How Substitutions in a Minibinder Change Its Predicted Fit to a DUF4747 Family Protein

Target, a DUF4747 family protein from Enterobacterales (possibly one domain of it): MARTKKLTYGAVNITMHPHSPEKYVELFRMARKNSENINLRGDSYATLSFFYPYKKGQSANEPFEGEVLKFTDIDVEGDWFNIVKKDVASDEEKGKIVIPENLKPNVARFSFVVLPARNLLVYEMQDKSRSLTPRQMSLFITGIFSNERIIKKFGKINVTILTKP

Starting binder, a 91-residue minibinder: MKKISEKELEELVDKTVDNYRDKDKLSEKDIKEVKEEVLKIAKKINNGEIKPSNMELEIPDSKNVSKSILSSILKLIVLALTGFSVSDFFS

This is the structural model for those sequences.
């Protein structure tokens, strides 16, 4: 008997006034261009990795795909534990830590699909041992649409979690 | 929401999973199990038996089941929701 793994999916409703599929596509494209990192909790962040049409040349009424990328923004300047000494690392030991500023660890990827004509986004809730909860997805979507430029162009965007329990 | 026929849905699942067969080097057993699970869930969504926000699928826990296949499962779920024809996604 082969082992199996469980995949779970969530959904959110995203509304704007006035509504149109074309404005939805423009909204997501602008959010992707802004490339904002949204704090979800603690040192956990998320960004919009990509946003593409299913098919080249499709209308805004057809589905688009995207990806939420989660990562950890570690505090390199903070304390580090020396597992051999069972103590906080010395200043000399910390001086040996070299991590490029543009690299962040603990990457997880969560695909989603947007149906602009139905104000609907459906997303993956798991990537290996990491998760993207409905609350985190709601925080993320709200965050990328709270950008000053987006608010000026589209007004406030409403995000509603479409889960049951 | 426009319903897709069961035949169209089966063809969509087959074509979607088969698009990744060689790329992901899936075994014939894994391909069959993925197709069966996806088709089962897609039929339930198409018939209104479950909602997309409450979906759970069980697929083979194989290293060859890549992220690409997982993303394709999401696409199939969306197709079941919208009633898009198979030709709209494989041109």
């Amino acid at each position: 008997m082969a082992r199996t793994k469980k995949l779970t999916y969530g959904a959110v409703n995203i509304t704007m006034h006035p509504h149109s599929p074309e404005k939805y596509v423009e909204l997501f494209r602008m959010a992707r261009k802004n490339s904002e990192n949204i704090n979800l909790r603690g040192d956990s962040y998320a960004t919009l990795s990509f946003f593409y049409p299913y098919k080249k040349g499709q209308s805004a009424n057809e589905p688009f795909e995207g990806e939420v990328l989660k990562f950890t923004d570690i505090d390199v300047e903070g304390d580090w534990f020396n597992i051999v000494k069972k103590d906080v690392a010395s200043d000399e030991e910390k001086g040996k830590i070299v991590i490029p500023e543009n690299l962040k660890p603990n990457v997880a990827r969560f695909s989603f699909v947007v149906l602009p004509a139905r104000n609907l986004l459906v997303y993956e809730m798991q990537d290996k041992s990491r998760s993207l909860t409905p609350r985190q997805m709601s925080l993320f979507i709200t965050g990328i649409f709270s950008n000053e430029r987006i608010i000026k162009k589209f007004g406030k965007i409403n995000v509603t979690i479409l889960t049951k329990p | 929401m426009k319903k897709i026929s069961e035949k169209e849905l089966e063809e969509l699942v087959d074509k979607t999973v088969d698009n990744y067969r060689d790329k992901d080097k899936l075994s014939e057993k894994d391909i069959k199990e993925v197709k069966e699970e996806v088709l089962k869930i897609a039929k339930k969504i198409n018939n209104g038996e479950i909602k997309p926000s409450n979906m759970e699928l069980e697929i083979p826990d194989s290293k060859n089941v890549s992220k690409s296949i997982l993303s394709s499962i999401l696409k199939l779920i969306v197709l079941a929701l919208t009633g898009f024809s198979v030709s709209d996604f494989f041109s």

The target's side of the site is built mostly from strands. One strand runs through Lys5, Leu7 and Tyr9, and others supply an oily patch that includes Phe112, Val113, Leu115 and Val122. Charges sit among these: Arg3, Lys5, Lys6 and Arg109 are positive, Glu65 and Glu124 negative. To one side, loops contribute Tyr54, Lys55, Glu62 and Pro63.

The starting binder meets this surface with two main elements. Its first strand, around Leu57 and Ile59, pairs backbone to backbone with the target's Leu7 and Lys5. Its third helix lays Leu70, Leu74 and Val78 over the oily residues, while the binder's Lys67 reaches the target's Arg109 backbone and Glu124.

Everything below, structures and outcomes alike, is computed by structure prediction and judged at the predicted interface; nothing has been measured. Each variant is built on the running best, which at first is the starting binder.

1. Take P52I/D88F. In the running best, the binder's Pro52 lies in a loop near the target's Tyr9, and Asp88, on the fourth helix, lies near the target's Lys55; neither makes firm contact. Does P52I/D88F leave binding intact? Yes, and it is predicted to improve it, so this variant becomes the running best. Ile52 now rests against the target's Val122 and Phe88 against Lys55, while the binder's Asp61 loses its salt bridge with Arg3. A likely reason is added oily contact, though the two substitutions arrive together and can't be credited separately.

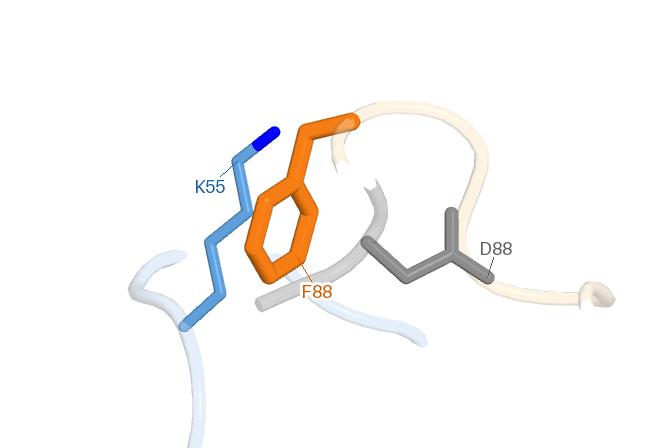
D88F, with the old side chain in gray, the new one in orange and the target's Lys55 in blue. These views use one predicted model apiece and draw its polar contacts as dashes; the text follows the consensus of the predictions, so the two can differ.

2. Next is S91N, at the binder's last residue, where Ser91 has no steady contact with the target. In terms of binding, is the S91N variant an improvement or a regression over the running best? Neither; it is predicted to perform on par, and the running best stays. Asn91 finds no steady contact either, which fits the flat result: one small polar side chain replaces another away from the interface.

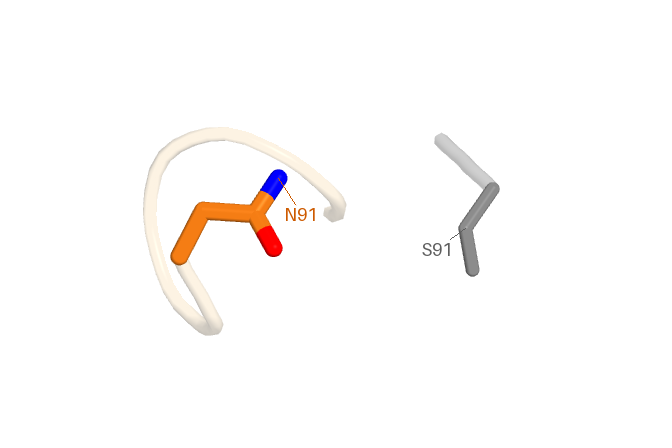
S91N, with the old binder laid onto the new pose; no target residue is close enough to be drawn.

3. I52W returns to the loop position where Ile52 now rests on the target's Val122. Relative to the running best, would I52W be expected to raise or lower binding to the target? Neither; the prediction leaves it about unchanged, and Ile52 is kept. Trp52 holds on to Val122 and adds Leu120, but the binder's Leu74 loses its contact with the target's Ser111. The larger aromatic ring probably gains about as much as it costs.

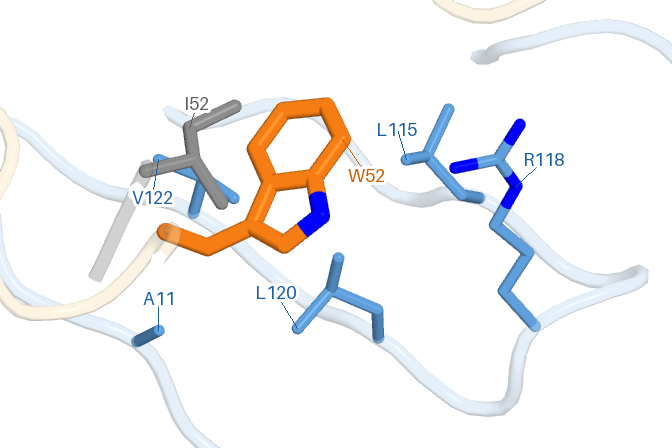
I52W beside the target's Ala11, Leu115, Arg118, Leu120 and Val122.

4. L57M/E58M/L70Y changes two strand residues and one on the third helix. Leu57 pairs with the backbone of the target's Leu7 and packs on Tyr9; Glu58 lies close to Thr4, Lys5 and Lys6 without settling on them; Leu70 covers Leu7. Is binding impaired by L57M/E58M/L70Y? Yes, it is predicted to be impaired, and the running best stays. Met57 keeps the backbone pairing but loses Tyr9, Met58 now packs on Thr4, Lys5 and Lys6, and Tyr70 still touches Leu7. Elsewhere the binder's Thr82 gains a backbone hydrogen bond to Arg118. Removing Glu58's negative charge beside two lysines may contribute, but the three changes can't be separated here.

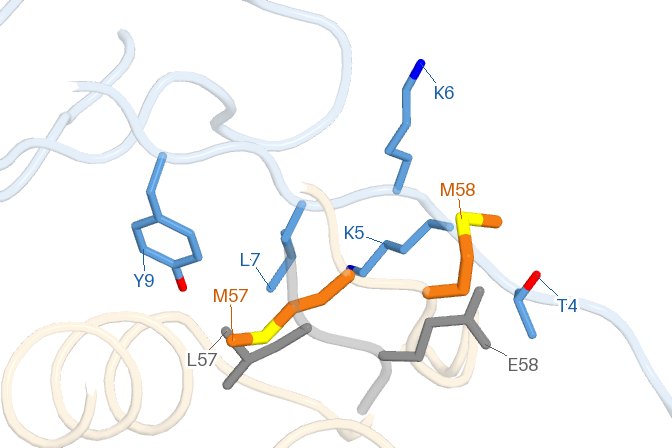
L57M and E58M beside the target's Thr4, Lys5, Lys6, Leu7 and Tyr9.

5. L70N changes the helix position alone, again starting from a leucine that covers the target's Leu7. Does L70N leave binding intact? No, it is predicted to impair binding severely, so Leu70 stays. Asn70 still touches Leu7, and its backbone gains a hydrogen bond to Tyr9. Around it, however, Ile52 lets go of Val122, and the binder's Lys75 loses its salt bridge with Glu65. The likely problem is a polar amide where an oily side chain had faced a leucine.

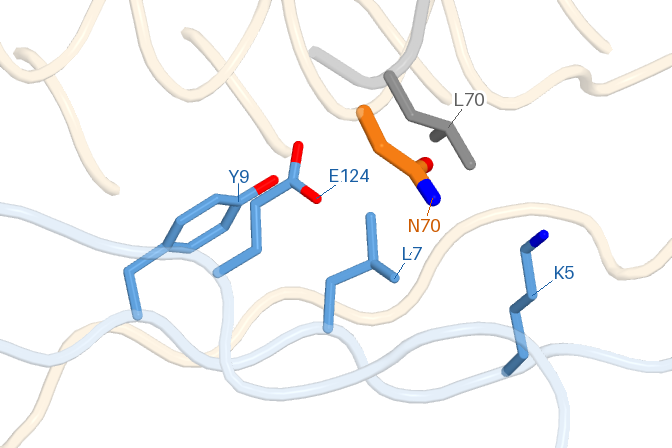
L70N beside the target's Lys5, Leu7, Tyr9 and Glu124.

6. M55V/V65I/S91N combines two loop changes with the last-residue change already seen. Met55 pairs with the backbone of the target's Tyr9 and packs on its ring, Val65 is only near Lys5, and Ser91 touches nothing steadily. In terms of binding, is the M55V/V65I/S91N variant an improvement or a regression over the running best? An improvement, by prediction, and it becomes the running best. Val55 keeps both of Met55's contacts, Ile65 has no steady contact, and Asn91 only comes near Lys55. Elsewhere Ile52 reaches Ala11 and the binder's Val78 reaches Val122. S91N was neutral alone on this same background, so the gain probably involves M55V, V65I or the combination; the contacts don't settle which.

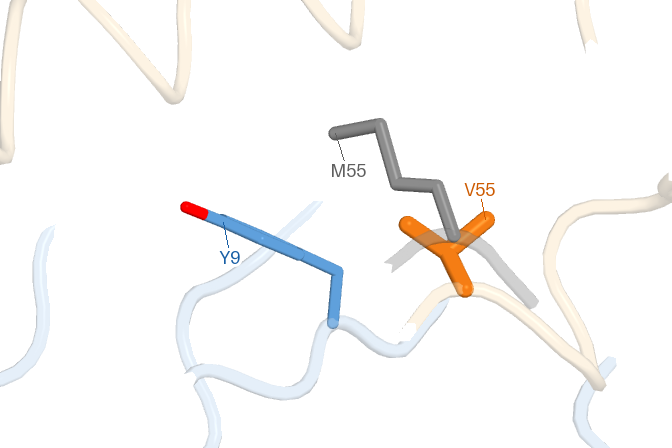
M55V beside the target's Tyr9.

7. S53Y/K67Y/F88V touches three separate places. Ser53 packs on the target's Thr163 and Lys164. Lys67 hydrogen-bonds to the backbone of Arg109 and forms a salt bridge with Glu124. Phe88 now covers Tyr54, Lys55, Glu62 and Pro63. Relative to the running best, would S53Y/K67Y/F88V be expected to raise or lower binding to the target? Lower it, most likely, and by a wide margin; the running best stays. Tyr53 adds Leu162, but Tyr67 exchanges its partners for the target's Glu67 and Ser111, and Val88 keeps only Glu62 and Pro63. The binder's Glu56 also loses its salt bridge with Lys6. One plausible factor is that tyrosine lacks the positive charge lysine offers Glu124, though no single change can be blamed.

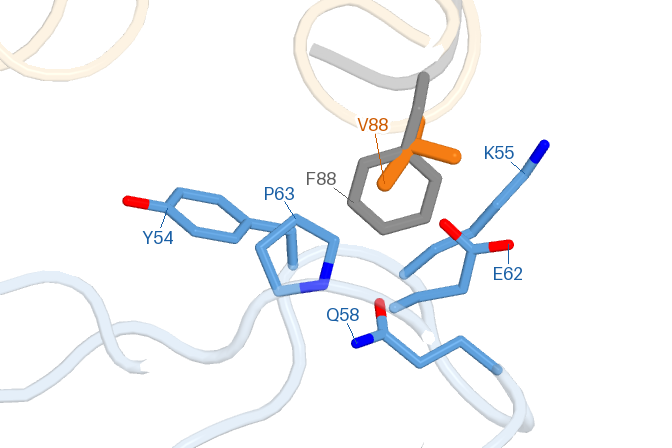
F88V beside the target's Tyr54, Lys55, Gln58, Glu62 and Pro63.

8. L70E puts an acid where Leu70 covers the target's Leu7, with Lys5 close by. Is binding impaired by L70E? Yes, it is predicted to be impaired, and leucine stays. Glu70 does form a salt bridge with Lys5 and still touches Leu7, and the binder's Lys67 gains one with Asp127. Against that, Ile52 loses Ala11 and Val78 loses Val122. Placing a charge against an oily leucine probably costs more than the new salt bridges return.

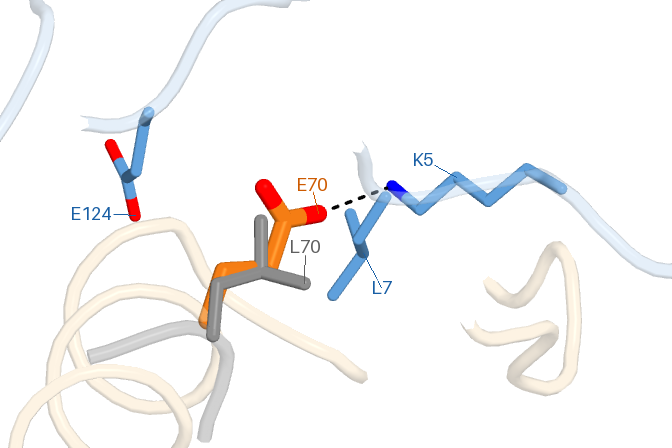
L70E beside the target's Lys5, Leu7 and Glu124.

9. V78Y sits further along the same helix, where Val78 packs on the target's Val113 and Val122. Does V78Y leave binding intact? No, it is predicted to impair binding severely, and valine stays. Tyr78 keeps Val122 but loses Val113, and Ile52 loses Ala11. New contacts from the binder's Ile73 to Tyr9 and from Leu74 to Tyr123 don't make up for this. Tyrosine is probably too large, and its hydroxyl too polar, for a place that suits a small oily side chain.

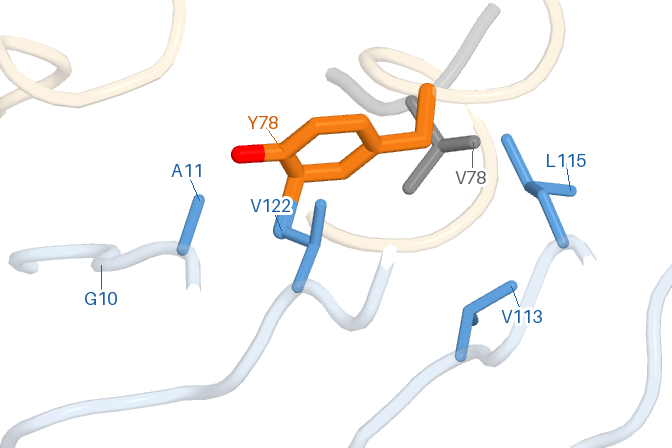
V78Y beside the target's Gly10, Ala11, Val113, Leu115 and Val122.

10. L74K/V78Y pairs that same change with one at Leu74, which packs on the target's Tyr9, Ser111, Phe112, Val113 and Val122. In terms of binding, is the L74K/V78Y variant an improvement or a regression over the running best? A regression, and a large one by prediction; the running best stays. The model no longer places the binder reliably, so no new contacts can be read. A charged lysine would be expected to sit poorly among those oily residues, but V78Y is heavily damaging alone, so L74K's own share stays unknown.

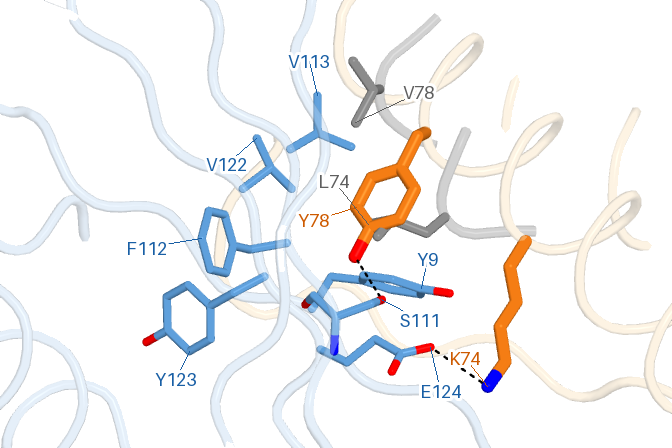
L74K and V78Y beside the target's Tyr9, Ser111, Phe112, Val113, Val122, Tyr123 and Glu124.

11. V55Q returns to the loop residue that pairs with the backbone of the target's Tyr9 and packs on its side chain. Relative to the running best, would V55Q be expected to raise or lower binding to the target? Lower it, most likely, and by a lot; valine stays. Here too the predicted placement is too uncertain to read contacts from. Methionine and valine, both oily, each held Tyr9 at this position, so glutamine's polarity is the likely trouble.

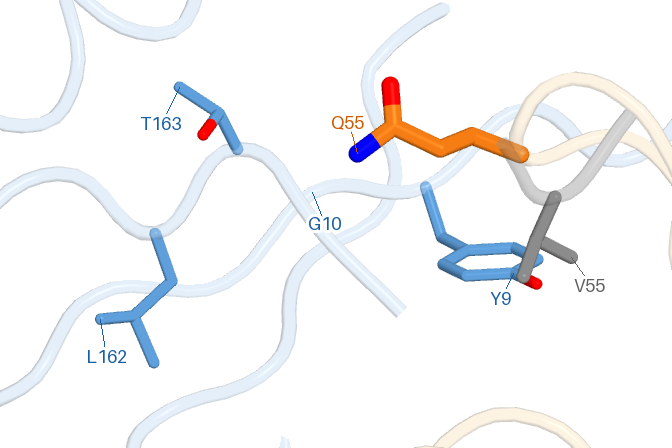
V55Q beside the target's Tyr9, Gly10, Leu162 and Thr163.

12. I59E alters the middle of the binder's strand, where Ile59 pairs with the backbone of the target's Lys5 and packs on Lys5 and Leu7. Is binding impaired by I59E? Yes, severely, according to the prediction, and isoleucine stays. The binder settles in a different pose: Glu59 pairs with the backbone of Arg3 instead, and it forms a salt bridge with Lys5 while losing Leu7. The opposite charges do meet, but probably at the expense of the oily contact.

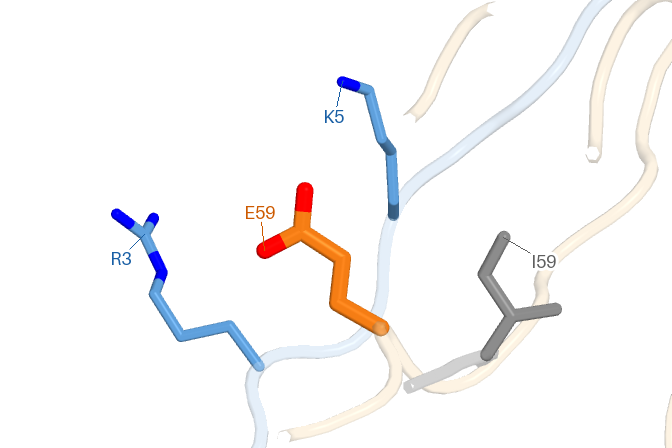
I59E beside the target's Arg3 and Lys5, with the old binder laid onto the new pose.

13. I59P tests the same strand residue, with the same contacts to Lys5 and Leu7 at stake. Does I59P leave binding intact? No, the prediction is a severe loss, and isoleucine stays. No dependable pose emerges, so there are no new contacts to describe. Proline is a poor fit for strand pairing, which is the likely reason.

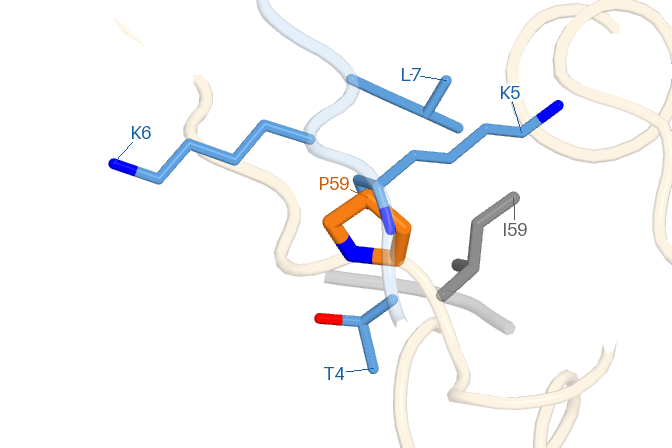
I59P beside the target's Thr4, Lys5, Lys6 and Leu7, with the variant laid onto the earlier design's pose.

14. I45L lies on the binder's second helix, where Ile45 has no steady contact with the target. In terms of binding, is the I45L variant an improvement or a regression over the running best? An improvement, by prediction, and it becomes the running best. Leu45 doesn't touch the target steadily either, so the contacts leave this gain unexplained.

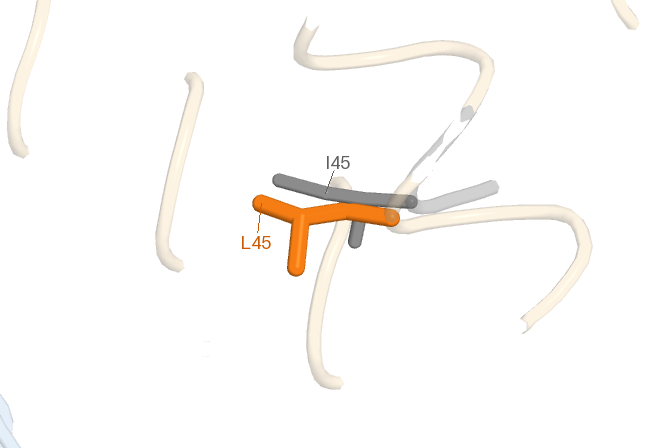
I45L, where no target residue is close enough to be drawn.

15. I59A/P60A trims two neighbors in the strand. Ile59 has the contacts already described, and Pro60 lies near the target's Arg3, Thr4 and Lys5 without firm contact. Relative to the running best, would I59A/P60A be expected to raise or lower binding to the target? Lower it, most likely, and by a wide margin; the running best stays. The pose shifts, leaving Ala59 merely near Arg3 and Thr4, and Ala60 near Ala2 and Arg3. The binder's Leu57 moves from Tyr9 to Leu7, and Asp61 no longer packs on Lys5. Alanine is probably too small to replace isoleucine's contacts, though P60A may share the blame.

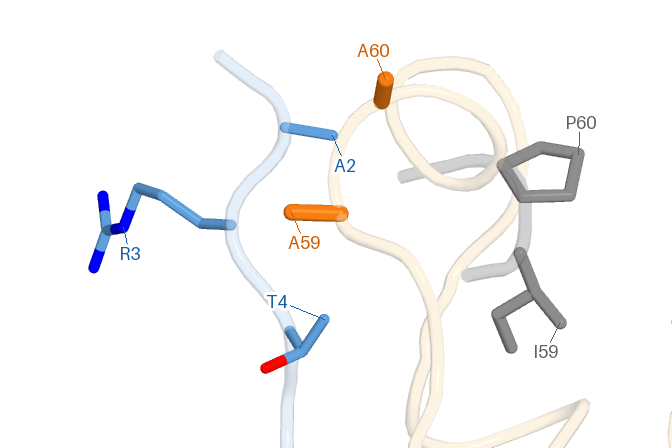
I59A and P60A beside the target's Ala2, Arg3 and Thr4, with the old binder laid onto the new pose.

16. S71H sits on the third helix, where Ser71 comes near the target's Glu124 without firm contact. Is binding impaired by S71H? Not at all; it is predicted to be enhanced, and the variant becomes the running best. His71 hydrogen-bonds to Tyr54 and Glu65 and packs on Tyr54. The backbone of Phe88 also gains a hydrogen bond to Lys55, while the binder's Asn54 loses Lys164. Histidine, both aromatic and polar, likely suits a tyrosine beside an acid better than small serine does.

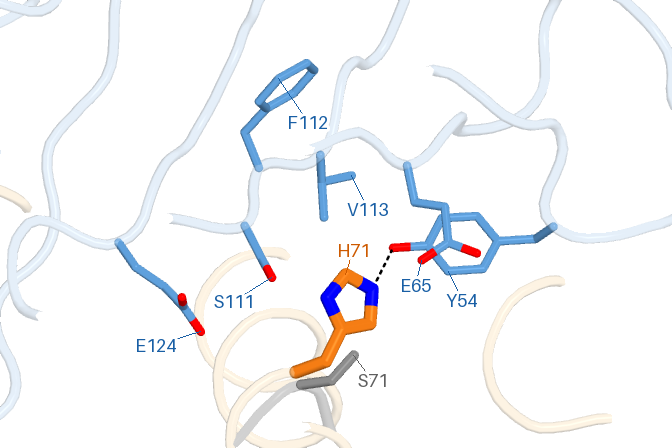
S71H beside the target's Tyr54, Glu65, Ser111, Phe112, Val113 and Glu124.

That last variant is the overall best, predicted to be far better than the starting binder. It carries I45L, P52I, M55V, V65I, S71H, D88F and S91N.

Final binder: MKKISEKELEELVDKTVDNYRDKDKLSEKDIKEVKEEVLKIAKKLNNGEIKISNVELEIPDSKNISKSILHSILKLIVLALTGFSVSFFFN

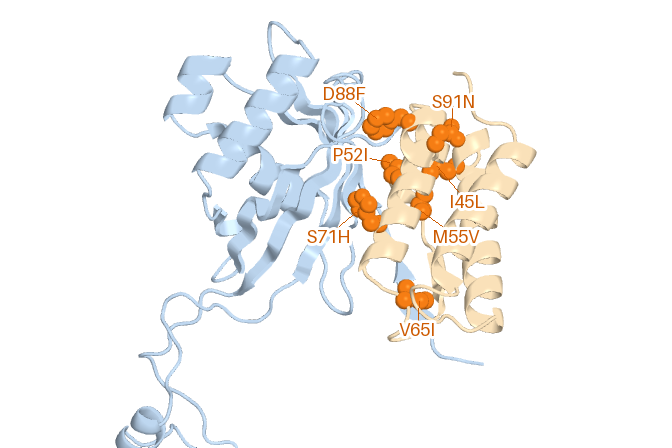
The whole final complex, with the target in pale blue, the binder in pale orange and the side chains that differ from the start as orange spheres.

What does this target want from a binder? The predictions favor an oily strand edge first. Position 59 needs a bulky oily residue that can pair with Lys5 and cover Leu7: glutamate and proline each fail badly there, and alanine fails alongside P60A. Position 55, facing Tyr9, accepts methionine or valine but not glutamine.

On the third helix, position 70 favors leucine against the target's Leu7. Asparagine and glutamate each do worse even though they keep touching it, and tyrosine does worse in a group of three. Position 78 favors compact valine over tyrosine. Leu74 touches much of the oily patch, so keeping it oily is sensible, but its replacement was never tried alone. Lys67, with acidic Glu124 and Asp127 in reach, also looks worth keeping, on evidence blurred by two accompanying changes.

Toward the loops, histidine at 71 is favored for Tyr54 and Glu65. Phenylalanine at 88 covers Tyr54, Lys55 and Pro63, but it was always changed in company. Position 52 takes isoleucine or tryptophan about equally.

What is best avoided is a polar or charged side chain set against Leu7 or Tyr9, even when it gains a new hydrogen bond or salt bridge, along with anything that disturbs the strand pairing. One caution remains: I45L helps in the predictions without touching the target, so interface contacts don't tell the whole story.